# Reshaping a minibinder for a Sulfolobaceae histidine kinase

The target was a histidine kinase from Sulfolobaceae, or possibly one domain of it: MASIVKHLISKNPVSVERGTPVIKAVELMASHNMGSVIITKDGKLAGIITERDVIRGIARGISLNQPVEEFGTMKDLVTVREDDTVYTAVKKMAERNLRHLIVVDRDGNLKGVISVRDIIRESHVLKAISQVEGEEFPGSD

The starting minibinder was: YSEEDREEEERLRRRLLRLIRELEEMYRRGERRSRIRRQIAEALDVLVRWYDVALDHSEAPRFLFRILEVYFALQ

Predicted complex (target, then binder):
Amino acid sequence: MASIVKHLISKNPVSVERGTPVIKAVELMASHNMGSVIITKDGKLAGIITERDVIRGIARGISLNQPVEEFGTMKDLVTVREDDTVYTAVKKMAERNLRHLIVVDRDGNLKGVISVRDIIRESHVLKAISQVEGEEFPGSD
Amino acid sequence: YSEEDREEEERLRRRLLRLIRELEEMYRRGERRSRIRRQIAEALDVLVRWYDVALDHSEAPRFLFRILEVYFALQ
């Protein structure tokens, strides 16, 4: 059982193009049971919009007909490589106070999104980590 | 989301924080590796249970990171 990011993401990331109304992103979140949607510009990674962003916008009285880029994060995107460890992803989430990270390949191409939900709900990943409590040989520390 | 769920969430959150704090102290004082690993396993189990009950998951990355930080420090 591998503990790298690639094994915890979908091959077909859910995205919307810039200019798409927020309500459309909300519909995708609900229908795909996910907490975030990638924002693209001309098919390339441009940003991310999360449930938190939507809730914040609603609390500010902003219309869900406004485009996703008005609510989402469009700059200084926090990414992780698909070949990074799950530990690296969790460290970035904790340090940046994020629940979602954009996953890219070595060339920066969008590969998906990893979330803390994905990590926690994948009980086999957590079980593999916790199963290191077995007997250890002397000096293996 | 009932009052019972809120009470359970609070109990689990407190237990989780205690387990994490104890885990960090165990590591700092050089506790036996096998005892630290058992504490990690218990903390992860409580984290999952807390996550299943909690309405707000914003603390989940920090809780998970604190546990994993000790786990990978043992490597």

All structures and binding effects here were predicted by computer, not measured in a laboratory.

## Helices 2 and 3 against the target

Round 1 changed the binder with L47Y and L64P, and predicted binding was much weaker. The leucines had rested against the target's I120 (from L47) and V90 and I119 (from L64), but the variant could not be placed reliably. Proline may have disrupted helix 3, though neither change was tested alone. The starting design remained the baseline, the design each new variant had to beat.

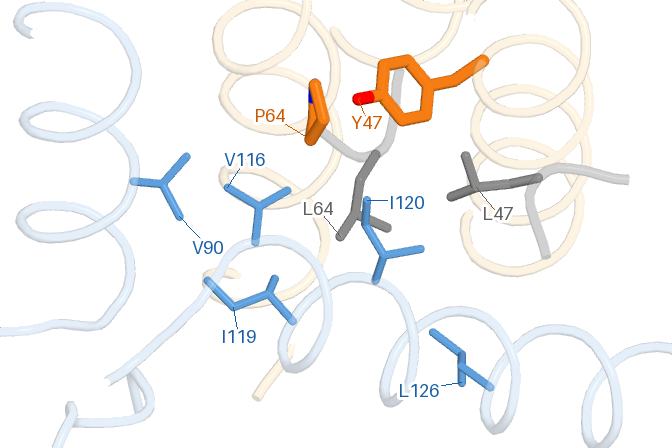
L64P and L47Y near the target's V90, I119 and I120, with old side chains gray, new ones orange and target residues blue. These views use one predicted model apiece and draw its polar contacts as dashes; the description keeps to bonds found in a majority of the models.

According to the prediction, round 2's R38Y variant bound about as well as the baseline. Arginine had touched the target's E133, while tyrosine met its F137, perhaps an even trade. The change was not kept.

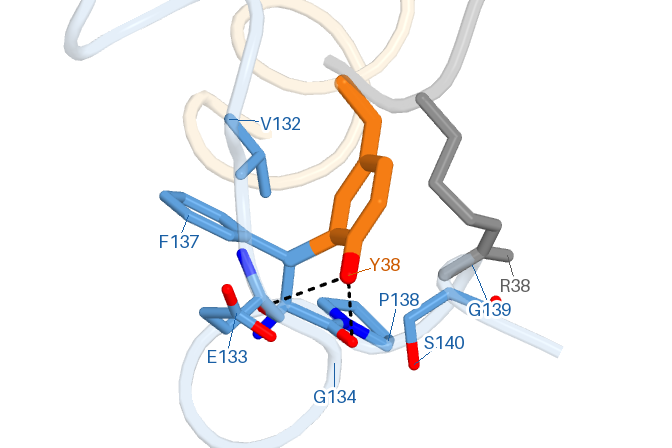
R38Y near the target's E133 and F137.

Once L47H and L68P were in the sequence in round 3, expected affinity was far lower. L47 had covered the target's I120, and L68 its Y87 and V90, but no dependable binding arrangement remained. Either a polar ring at a greasy contact or a helix-breaking proline could have been responsible.

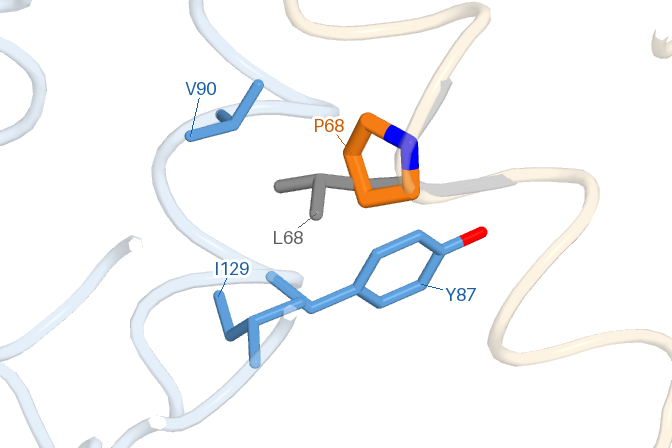
L68P near the target's Y87, V90 and I129, with the variant laid onto the earlier design's pose.

By the model's reckoning, round 4's V48F and A60W made a much weaker binder. V48 had only grazed the target's I120 and L126, while A60 had sat against its V116. The variant found no convincing fit, possibly because one or both rings lacked room.

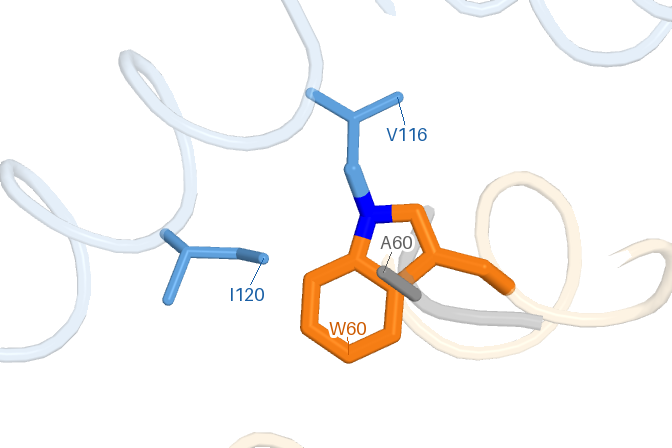
A60W near the target's V116 and I120.

In round 5, A41S and D52E left the modelled binder about as sticky as before, and neither was kept. Serine, like alanine, merely brushed the target's S130. E52 gave up D52's salt bridge to the target's R121, hinting that this charge pair was dispensable.

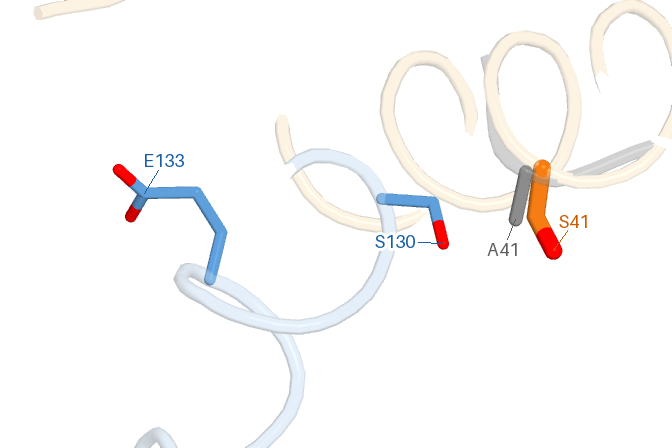
A41S near the target's S130 and E133.

## Around the target's Y87, V116 and I120

Round 6 checked F72E in silico, and it looked like an upgrade. Glutamate lay against the target's Y87 as phenylalanine had, while the binder's F65 lost touch with the target's V90. These contacts did not explain the gain, but suggested that position 72 needed no aromatic ring. F72E joined the baseline.

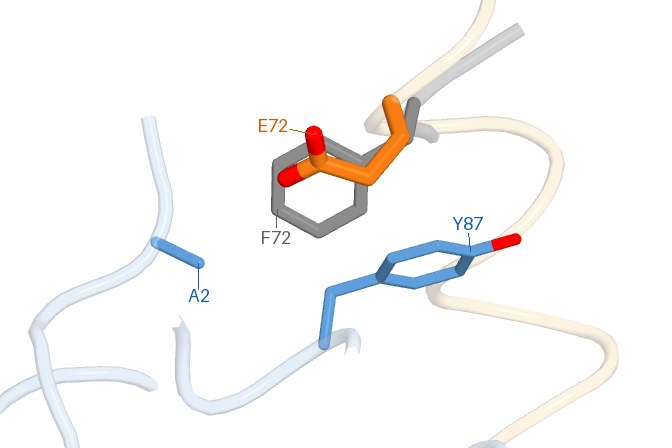
F72E near the target's A2 and Y87.

Predicted binding after Y51N, in round 7, was weaker. Tyrosine had spanned the target's R117 and I120, whereas asparagine reached only I120. A flat ring can lie along an arginine side chain, and the shorter amide probably could not replace that surface.

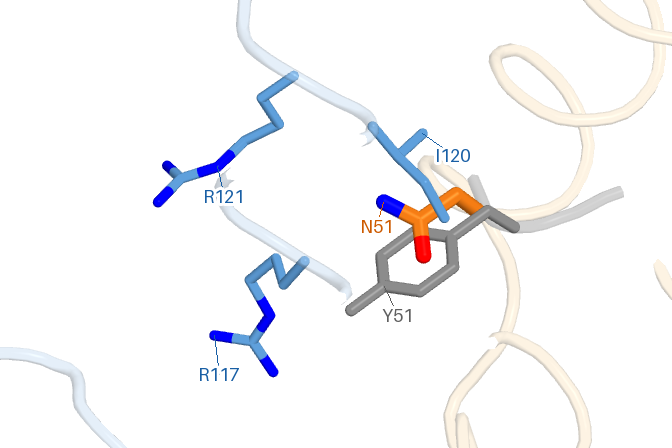
Y51N near the target's R117, I120 and R121.

Round 8's A60S variant was predicted to bind far worse than the baseline. Alanine had nestled against the target's V116, but serine only skimmed R99, V116 and I120. Serine adds just a hydroxyl, so this spot seemed too tight or too nonpolar to accept one.

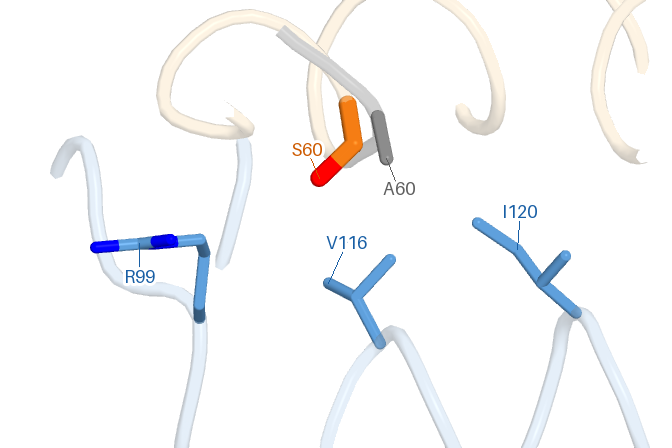
A60S near the target's R99, V116 and I120.

With R49Q and F65H in place for round 9, computed affinity was essentially unchanged, and both were set aside. Position 49 made no lasting target contact in either form. Histidine preserved phenylalanine's contacts with the target's Y87, K91 and A94, suggesting room for polarity at 65.

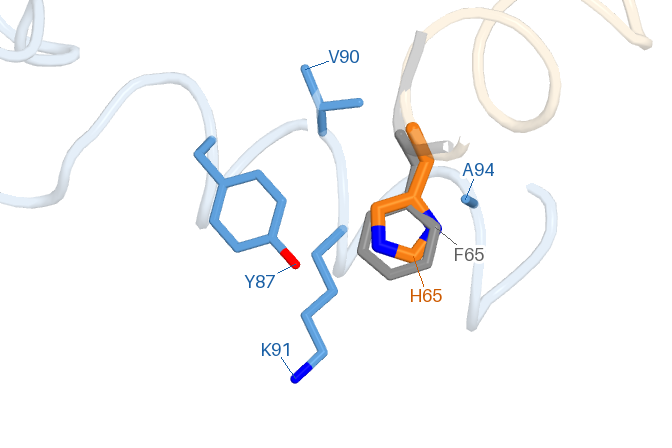
F65H near the target's Y87, K91 and A94.

The model judged round 10's L47G variant a far weaker binder. Without the leucine that had met the target's I120, the complex could not be modelled with confidence. Glycine removes a hydrophobic side chain and tends to loosen helices, and either effect could have mattered.

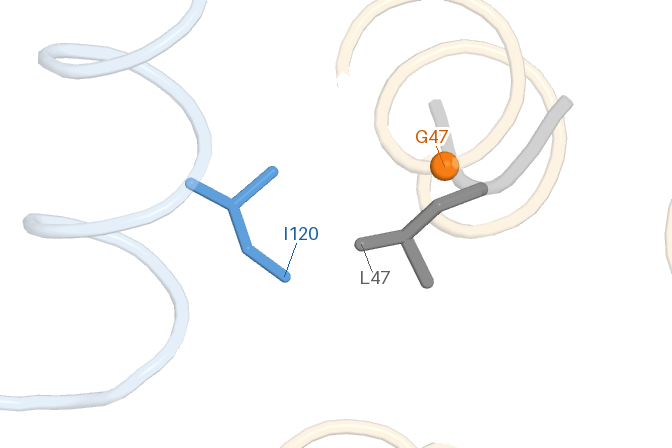
L47G near the target's I120.

In round 11, Y51V and Q75Y rendered the binder much less sticky in the prediction. Valine scarcely reached the target's R117 and I120, and Y75 lost glutamine's faint contact with its M1. Given Y51N, the missing ring at 51 was the likelier cause, though Q75Y may have contributed.

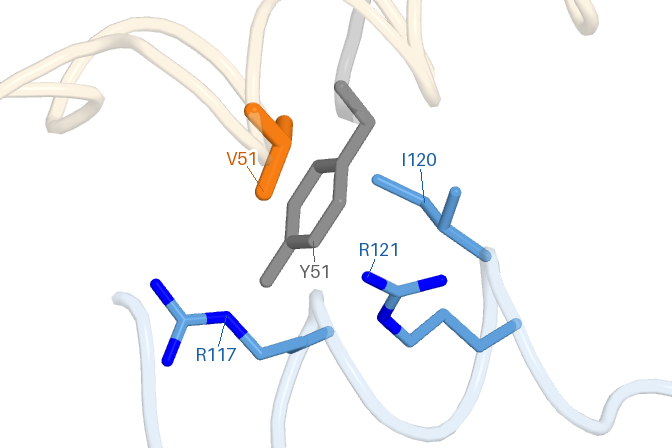
Y51V near the target's R117, I120 and R121.

Round 12 put V48F and Y51W through the calculation, and they looked like a large downgrade. F48 went beyond valine's light touch to press on the target's I120 and R121, and W51 added V116 to tyrosine's contacts. But the binder shifted, and its A41, L44 and D52 lost their respective target partners S130, I129 and R121. The extra bulk may have levered helix 2 out of place.

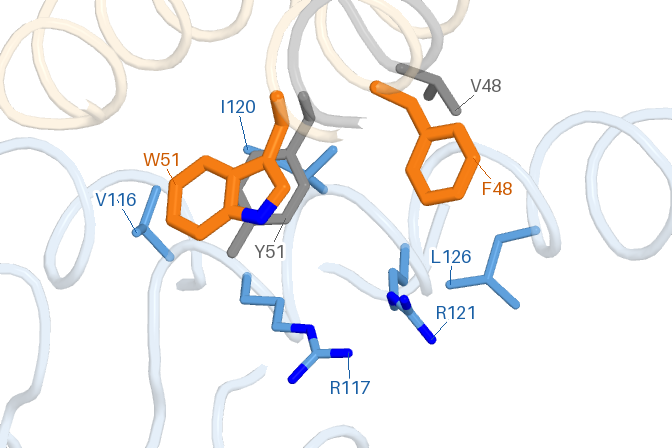
Y51W and V48F near the target's V116, R117, I120 and R121.

## Helix 3 and its neighbours on helix 2

Binding after round 13's F65W was predicted to be weaker. Tryptophan kept the contacts with the target's Y87, K91 and A94 and added V90. Touching more residues did not help, perhaps because the larger ring fitted awkwardly.

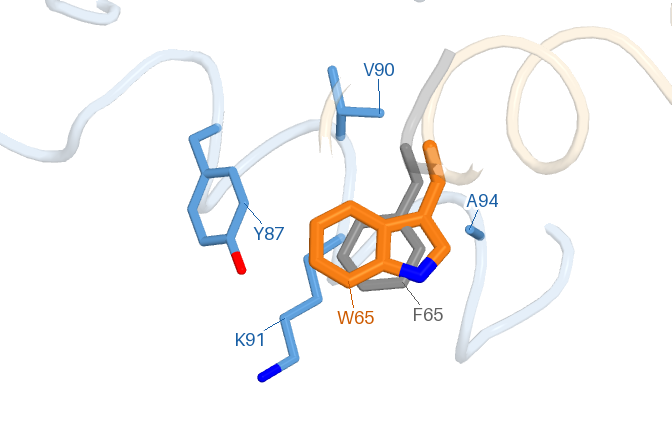
F65W near the target's Y87, V90, K91 and A94.

Round 14 paired V48F with P61D, and by the prediction the variant bound far worse. P61 had been tucked among the target's M93, A94, R99 and V116, and no trustworthy placement survived. Burying a charge there could be costly, but V48F had also appeared in earlier steep losses, so the cause stayed unclear.

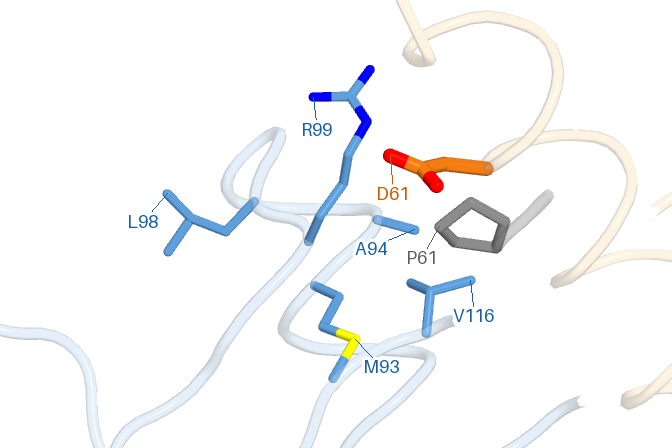
P61D near the target's M93, A94, R99 and V116.

Once round 15 brought in L44K and F65D, expected affinity was higher. Lysine, with its long carbon stem, retained leucine's contacts with the target's L126 and I129. Aspartate left the target's Y87 but stayed against K91 and A94, and the binder's E69 formed a salt bridge with K91. Negative charge near that lysine plausibly helped, though the changes were not separated. Both entered the baseline.

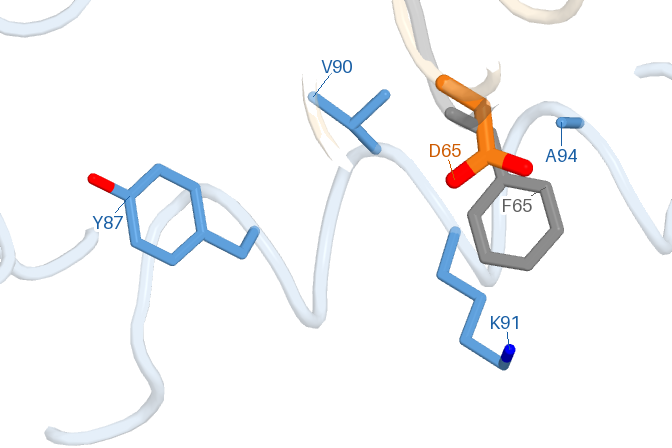
F65D near the target's Y87, K91 and A94.

In the model's estimate, round 16's R33H and R62N made a much weaker binder. R33 had leaned on the target's D141, and R62 had lightly touched its A94. Afterwards the binder's position was uncertain. Losing a positive charge near D141 may have hurt, but such sparse contacts hardly explained the size of the drop.

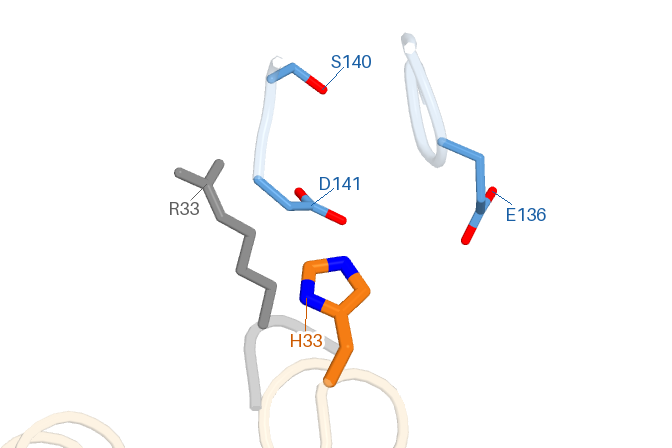
R33H near the target's E136, S140 and D141, with the variant laid onto the earlier design's pose.

In round 17, V48R and Y71E made the modelled binder stickier. Arginine settled on the target's I120, which valine had only grazed. Glutamate gave up tyrosine's contact with the target's I129, but stayed against Y87 and added a hydrogen bond to it. The binder also shifted, restoring a contact between L47 and the target's I120 that had lapsed in round 15 and breaking E69's salt bridge. Neither change could take sole credit, and both were kept.

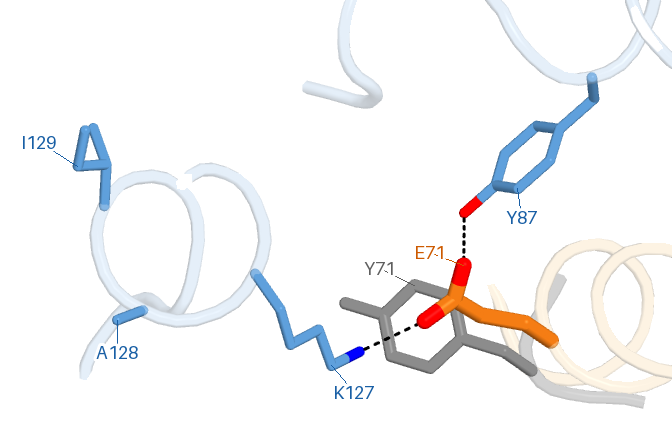
Y71E near the target's Y87 and I129.

## The whole interface

The best design carried L44K, V48R, F65D, Y71E and F72E, and was predicted to bind far better than the start, with a confidently modelled interface: YSEEDREEEERLRRRLLRLIRELEEMYRRGERRSRIRRQIAEAKDVLRRWYDVALDHSEAPRFLDRILEVEEALQ

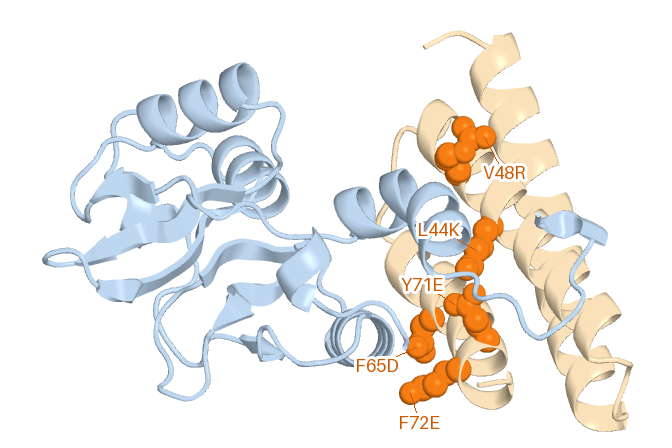
The final complex, with the target pale blue, the binder pale orange and side chains that differ from the start as orange spheres.

The predictions favored a snug, largely nonpolar core. On the binder's helix 2, that meant leucine at 47 against the target's I120, and tyrosine at 51 across R117 and I120. On helix 3, it meant a small alanine at 60 against the target's V116. The binder's P61, L64 and L68 extended the core over the target's M93, I119, V90 and Y87, although they were only ever changed in pairs.

Around that core, the predictions favored charged binder residues: glutamates at 71 and 72 beside the target's Y87, aspartate at 65 near its A94, and long basic side chains at 44 and 48. Of these, only E72 was tested alone.

The changes to avoid, by these predictions, were glycine at 47, serine at 60, tryptophan at 65 and smaller side chains at 51. Paired changes also cautioned against prolines at 64 and 68, aspartate at 61, bulkier rings at 48, 51 and 60, and removing R33 and R62 together.